# Side-chain replacements in a nanobody designed against holo-[acyl-carrier-protein] synthase

A tryptophan, the only one in the target chain, marked the site on holo-[acyl-carrier-protein] synthase against which this series of nanobody variants was ranked. Nothing was measured: the structures were computed, and every effect on binding was a judgement drawn from how the modelled interface was rated.

Target sequence: MIAGIGIDVVDIARFERSIARTPALVDRLFAESERGRPARSLAARFAAKESLIKALGGHAVVRWHEMTVVQDADGNPDFELSGGLADHMRALGIDRVHLSMSHDAGIASAFVILESSGAMA

Starting nanobody: EVQLVESGGGLVQPGGSLTLSCAASGFTVSGNIMAWYRQAPGKKRELVAFILLSGGIDYMDSVKGRFTISRDNAKNSVYLQMNSLRAEDTAVYYCAAIMLSRDRVSWGQGTLVTVSS

Numbering ran sequentially along each chain and followed no antibody scheme. In the starting model, Phe50 and Leu52 of the binder's CDR2 loop lay against target Trp64 and Leu29, while binder Ile57 paired its backbone with those of target Val62 and Trp64. In CDR3, Asp103 formed salt bridges with target Arg17 and Arg21. Each round altered the best design so far, termed the parent, and was judged against it. Replacements were carried forward only where stated.

## CDR3 and the middle of CDR2

In round 1, serine in place of Ile98 in CDR3 was predicted to be strongly deleterious. The isoleucine had rested against Thr22 in a target loop, and the variant could not be placed reliably on the target. A small, polar serine probably lacked the nonpolar surface needed there.

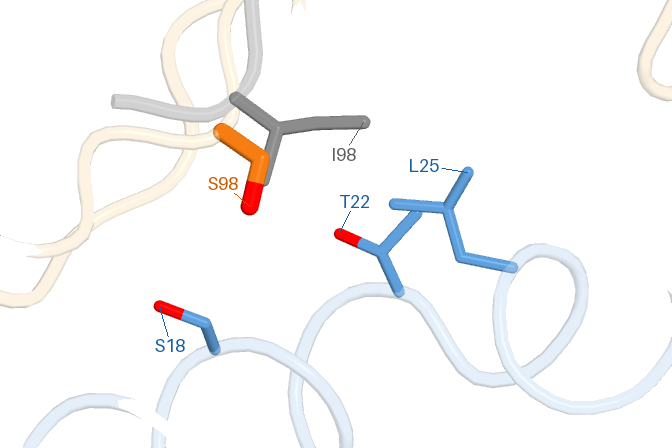
Serine (orange) in place of binder Ile98 (gray), with target Ser18, Thr22 and Leu25 (blue). In every panel, a dashed line is a polar contact in that particular model; the discussion ignores those that don't recur across predictions.

Round 2 combined isoleucine in place of Gly56 in CDR2 with tyrosine in place of Asp103 and isoleucine in place of Val105 in CDR3. The predicted effect was strongly negative, and no dependable binding mode emerged. Gly56 and Val105 had only grazed the target, whereas Asp103 had paired with two of its arginines. Losing that charge was a plausible cause, as was crowding at the former glycine.

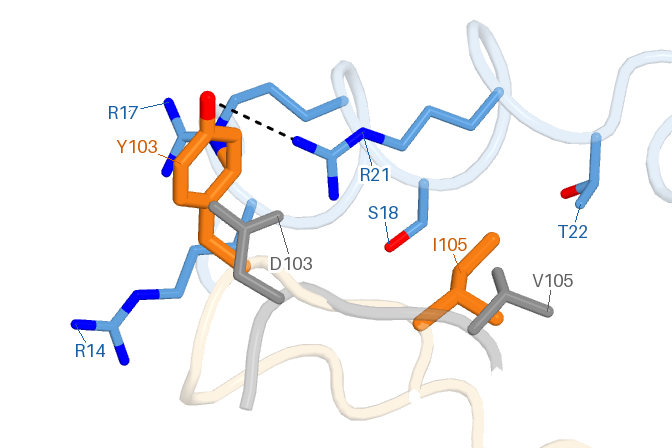
Tyrosine in place of Asp103 and isoleucine in place of Val105, with target Arg14, Arg17, Ser18, Arg21 and Thr22.

Round 3 put alanine in place of Ser54 in CDR2, with histidine in place of Leu100 and isoleucine in place of Ser101 in CDR3. The set was predicted to be beneficial and became the parent. Ser54 had hydrogen-bonded to target Glu50; alanine bonded to it through the backbone and sat against Glu50, Ile53 and Lys54 of that helix. His100 made a backbone hydrogen bond to target Arg14, which leucine had merely brushed, and position 101 stayed peripheral. Elsewhere, binder Leu52 lost contact with target Glu50, and binder Asp103 lost its salt bridge to target Arg21. This round alone could not apportion the credit.

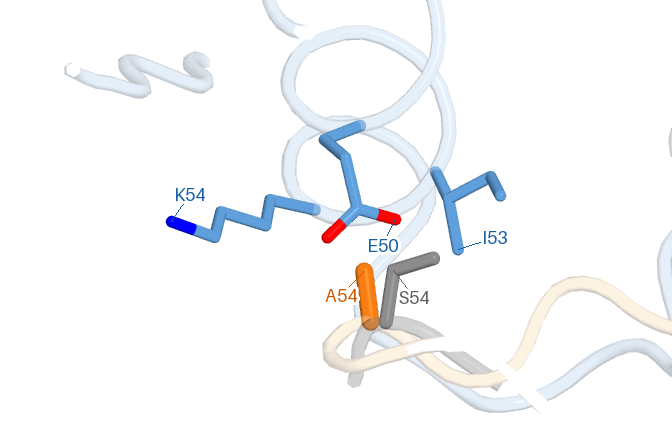
Alanine in place of Ser54, with target Glu50, Ile53 and Lys54.

Threonine in place of Asp58 in CDR2, in round 4, was predicted to weaken binding greatly. The aspartate had hydrogen-bonded to target His65, and without it the modelled complex was uncertain. Threonine can also form hydrogen bonds, so the charge or geometry of the carboxylate may have mattered.

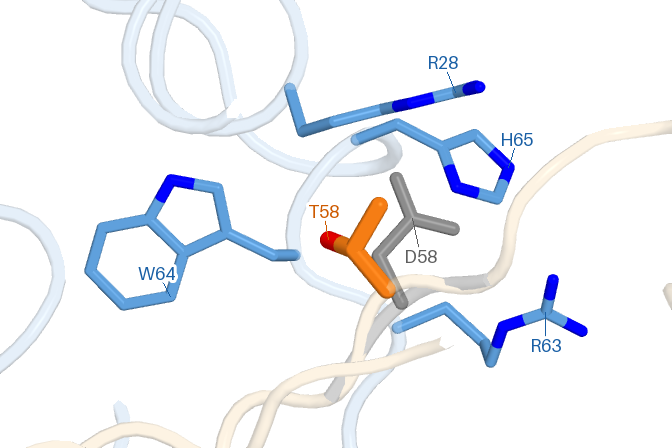
Threonine in place of Asp58, overlaid on the parent's pose, with target Arg28, Arg63, Trp64 and His65.

Round 5 put serine back in place of Ala54, and the variant was expected to be a much weaker binder. The alanine's fit against target Glu50, Ile53 and Lys54 gave way to an ill-defined complex. This isolated Ala54 as important in this parent, perhaps because a methyl group suited the aliphatic parts of those side chains. The starting design had docked with serine here, however, so the penalty apparently depended on the surrounding sequence.

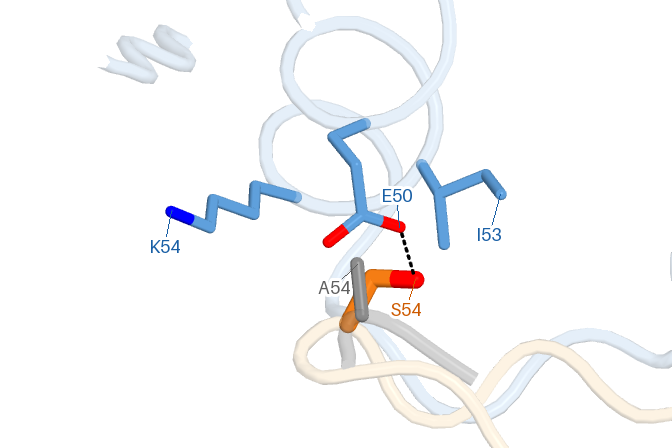
Serine in place of Ala54, with target Glu50, Ile53 and Lys54.

## CDR3 along the target's arginine-rich helix

In round 6, isoleucine in place of His100 was predicted to strengthen binding greatly, and it was carried forward. The histidine's backbone hydrogen bond was exchanged for packing against target Arg14 and Phe15, while binder Ile101 took up a backbone bond to that arginine. Framework Leu47 gained packing and a backbone hydrogen bond with target Arg28, although binder Ile33 and Phe50 parted from target Leu25, and binder Ala54 from target Lys54. The branched hydrocarbon probably complemented the phenylalanine ring and the arginine's aliphatic stem.

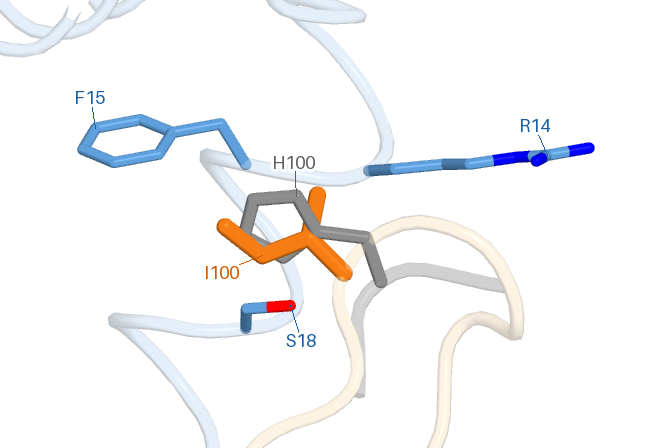
Isoleucine in place of His100, with target Arg14, Phe15 and Ser18.

Round 7 tested leucine in place of Ile98, with a strongly negative predicted effect. In the parent, Ile98 lay against target Thr22 and Leu25, but its isomer yielded no credible complex. Taken with the serine result, this suggested that the position required a particular shape as well as hydrophobicity.

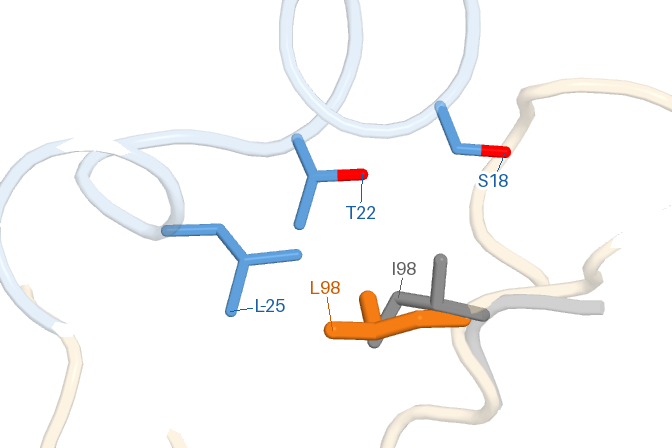
Leucine in place of Ile98, overlaid on the parent's pose, with target Ser18, Thr22 and Leu25.

Lysine in place of Asp58, histidine in place of Asp103 and alanine in place of Val105 made up round 8, which was predicted to be highly deleterious. Asp58 had bonded to target His65, Asp103 had salt bridges to both target Arg17 and Arg21 in this parent, and Val105 had leaned on the latter. The variant's placement was unresolved. Removing two acids and adding a base probably suited this arginine-rich surface poorly, though the individual effects were inseparable.

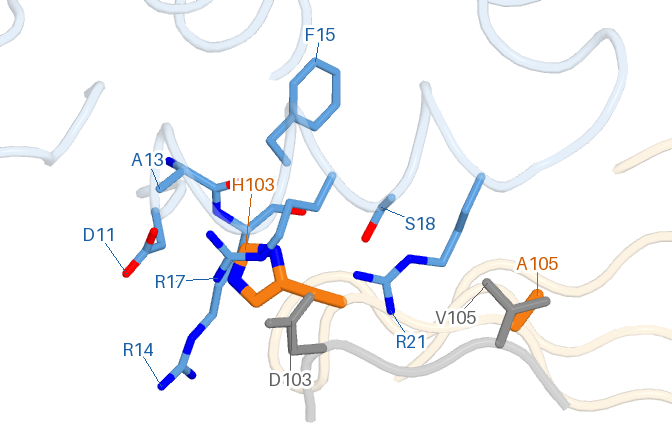
Histidine in place of Asp103 and alanine in place of Val105, overlaid on the parent's pose, with target residues including Arg14, Arg17 and Arg21.

## Contacts across the CDR loops

Round 9 placed three replacements in CDR2: lysine in place of Leu53, serine in place of Ala54 and threonine in place of Ile57. Together they were predicted to weaken binding sharply. Leu53 had hardly reached the target, whereas lysine formed a salt bridge with target Asp8, and serine hydrogen-bonded to target Glu50. Threonine kept the backbone pairing with target Trp64 but lost that with Val62, along with isoleucine's packing on target Val61 and Arg63. The new salt bridge apparently did not offset the accompanying losses.

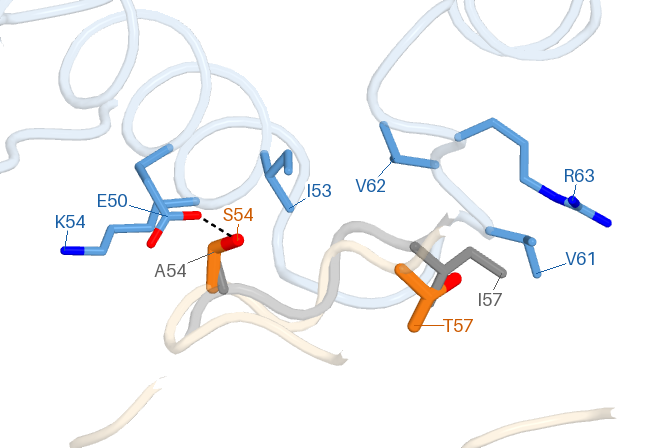
Threonine in place of Ile57 and serine in place of Ala54, with target residues including Glu50, Ile53, Val61, Val62 and Arg63.

For round 10, with serine in place of Ala54, valine in place of Ile98 and leucine in place of Arg104 in CDR3, the predicted effect was negative. Serine still met target Glu50 and Ile53, and position 104 remained marginal. The shorter valine only skimmed target Thr22 and Leu25, and binder Leu47 lost its backbone bond to target Arg28. Looser packing at position 98 may have contributed, but so may the serine.

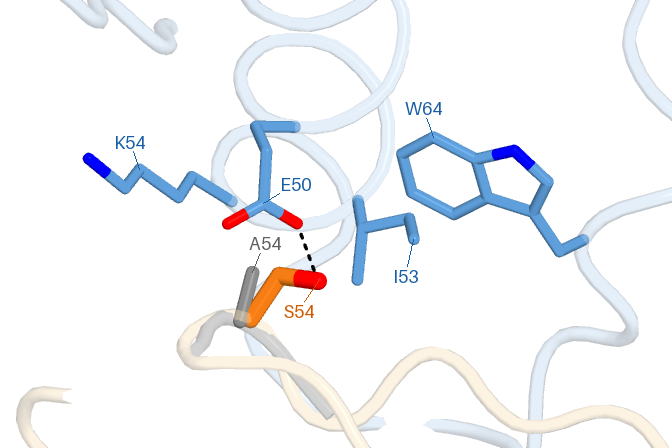
Serine in place of Ala54, with target Glu50, Ile53, Lys54 and Trp64.

The round 11 variant carried lysine in place of Asp58, glycine in place of Ile101 and threonine in place of Asp103, and was expected to be a far weaker binder. The original residues had engaged target His65, Arg14, Arg17 and Arg21, and no trustworthy arrangement was found without them. As in round 8, both acids were gone, and glycine may also have loosened CDR3.

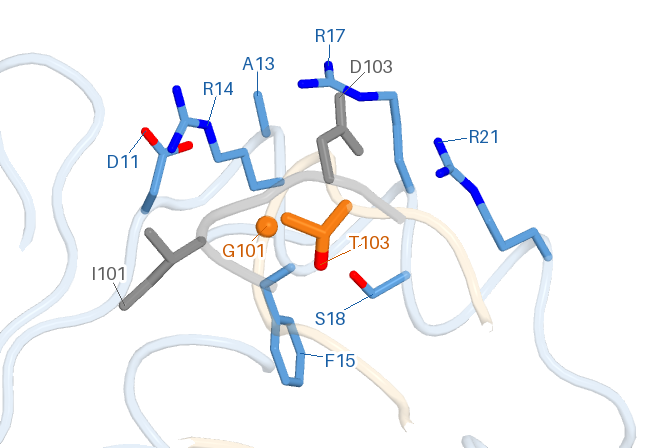
Threonine in place of Asp103 and glycine in place of Ile101, overlaid on the parent's pose, with target residues including Arg14, Arg17 and Arg21.

Round 12 introduced glycine in place of Ala54, asparagine in place of Asp103 and isoleucine in place of Val105, a combination predicted to be strongly deleterious. The nanobody docked differently, leaving Gly54 without a consistent partner. Asn103 hydrogen-bonded to target Asp27 instead of pairing with the arginines, and position 105 moved from target Arg21 to Pro23. Because asparagine resembles aspartate but is neutral, the shift was consistent with an anchoring role for the charge, without isolating it.

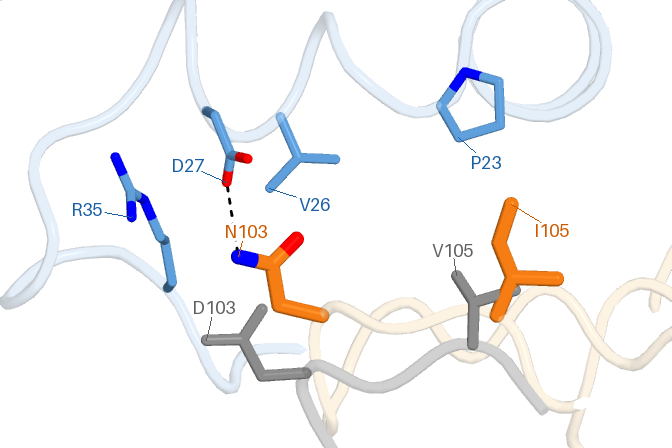
Asparagine in place of Asp103 and isoleucine in place of Val105, with the parent overlaid on the variant's pose beside target Pro23, Val26, Asp27 and Arg35.

In round 13, valine in place of Ile33 in CDR1, proline in place of Ala54 and threonine in place of Ile57 had a large negative predicted effect. Ile33 had touched target Phe46, and the other two had made backbone hydrogen bonds to the target. The variant had no well-defined position. Proline lacks an amide hydrogen and may have disrupted the bond to target Glu50, while the other replacements trimmed nonpolar surface.

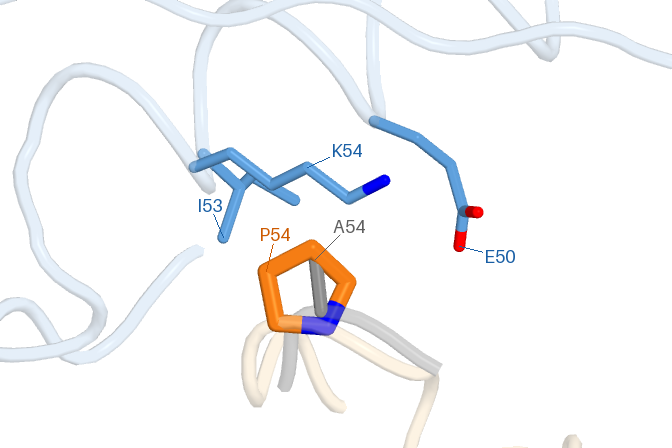
Proline in place of Ala54, with target Glu50, Ile53 and Lys54.

Leucine in place of Ile100, in round 14, was predicted to weaken binding. Leucine kept the contact with target Phe15 but not the packing against Arg14. Isoleucine branches closer to the backbone, which may have let it cover both.

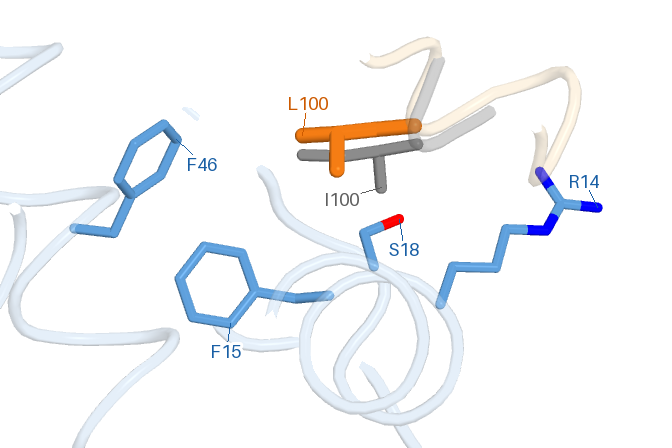
Leucine in place of Ile100, with target Arg14, Phe15, Ser18 and Phe46.

## The surface around target Arg28 and Trp64

Round 15 put methionine in place of Phe50 in CDR2, giving what was expected to be a much weaker binder. The ring had nestled against target Arg28, Leu29 and Trp64, and the variant could not be docked with confidence. A flexible chain, though hydrophobic, probably could not reproduce that broad, rigid surface.

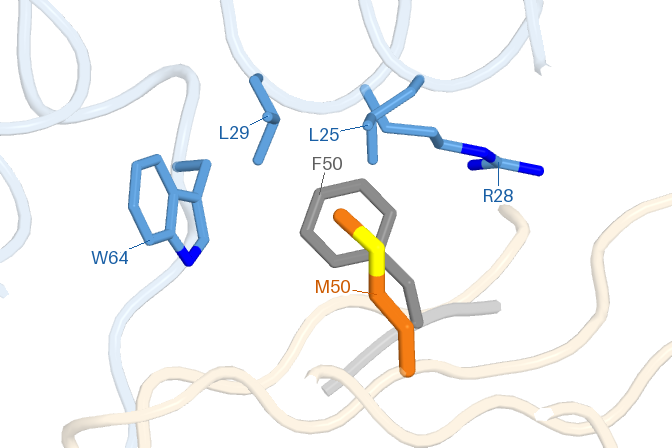
Methionine in place of Phe50, with target Leu25, Arg28, Leu29 and Trp64.

Round 16 joined valine in place of Ile33 with two CDR2 replacements, isoleucine in place of Gly55 and aspartate in place of Tyr59. They were predicted to be highly deleterious. Ile33 had met target Phe46, Gly55 had lain near target Val62, and Tyr59 had rested on target Arg63 while its backbone bonded to Arg28. With no reliable complex to inspect, lost packing could not be distinguished from strain at the former glycine.

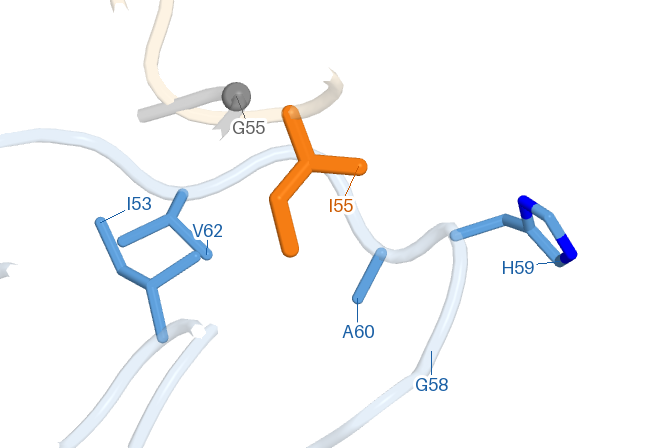
Isoleucine in place of Gly55, with target Ile53, Gly58, His59, Ala60 and Val62.

With leucine in place of Asp58, in round 17, the predicted effect was strongly negative. Leucine's side chain could not supply the hydrogen bond to target His65, and the binding mode became uncertain. Since threonine had fared similarly, the carboxylate itself seemed important.

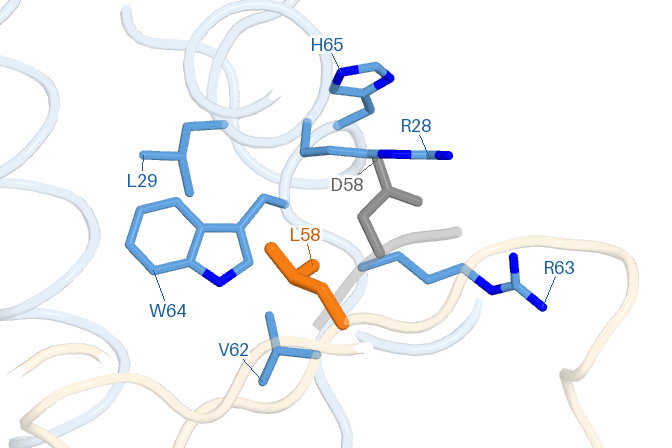
Leucine in place of Asp58, overlaid on the parent's pose, with target residues including Arg63, Trp64 and His65.

In round 18, lysine in place of Tyr59 was predicted to be deleterious. The backbone bond from this position to target Arg28 survived, but the packing on target Arg63 did not. Binder Leu47 also lost its bond to target Arg28, and binder Ile98 its contact with target Leu25. An aromatic ring was presumably a better neighbour for two arginines than another positive charge.

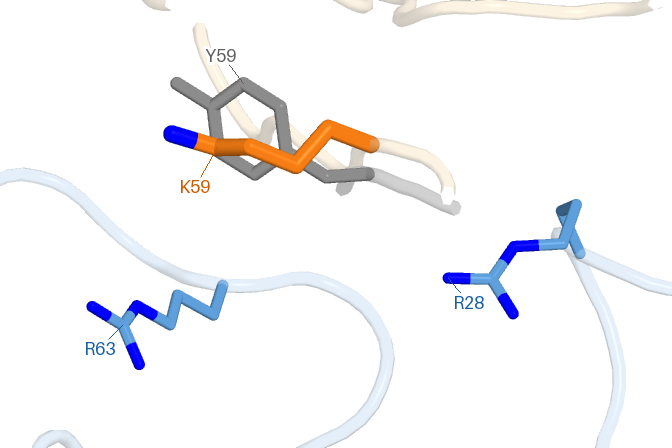
Lysine in place of Tyr59, with target Arg28 and Arg63.

## The interface as a whole

The highest-ranked design was that of round 6, which was expected to be a much stronger binder than the start and had a confidently modelled interface. It carried alanine in place of Ser54 and isoleucine in place of both Leu100 and Ser101.

Final nanobody: EVQLVESGGGLVQPGGSLTLSCAASGFTVSGNIMAWYRQAPGKKRELVAFILLAGGIDYMDSVKGRFTISRDNAKNSVYLQMNSLRAEDTAVYYCAAIMIIRDRVSWGQGTLVTVSS

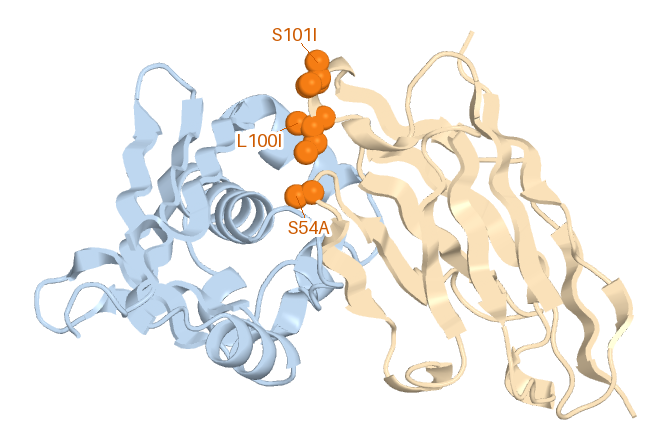
The final complex, with the target in pale blue, the binder in pale orange and side chains that differ from the start as orange spheres.

The predictions favored closely fitted nonpolar side chains. In the binder's CDR2, these were an aromatic Phe50 and its neighbour Leu52 against target Leu29 and Trp64, a small Ala54 against target Glu50 and Ile53, and Ile57 along target residues 61 to 64. In CDR3, isoleucine was preferred to leucine both at position 98, against target Thr22 and Leu25, and at position 100, against target Arg14 and Phe15. Framework Tyr37, Leu47 and Trp107 covered the target loop around Pro23 and Ala24 but were never varied.

Around this packing, the predictions favored binder Asp58 facing target His65, an aromatic Tyr59 beside target Arg63 and, on the evidence of combined replacements only, an acidic Asp103 facing target Arg17 and Arg21. They disfavored removing those acids, adding lysine near the target's basic residues, and shrinking or reshaping the fitted hydrophobic side chains, even by a change as conservative as leucine in place of isoleucine.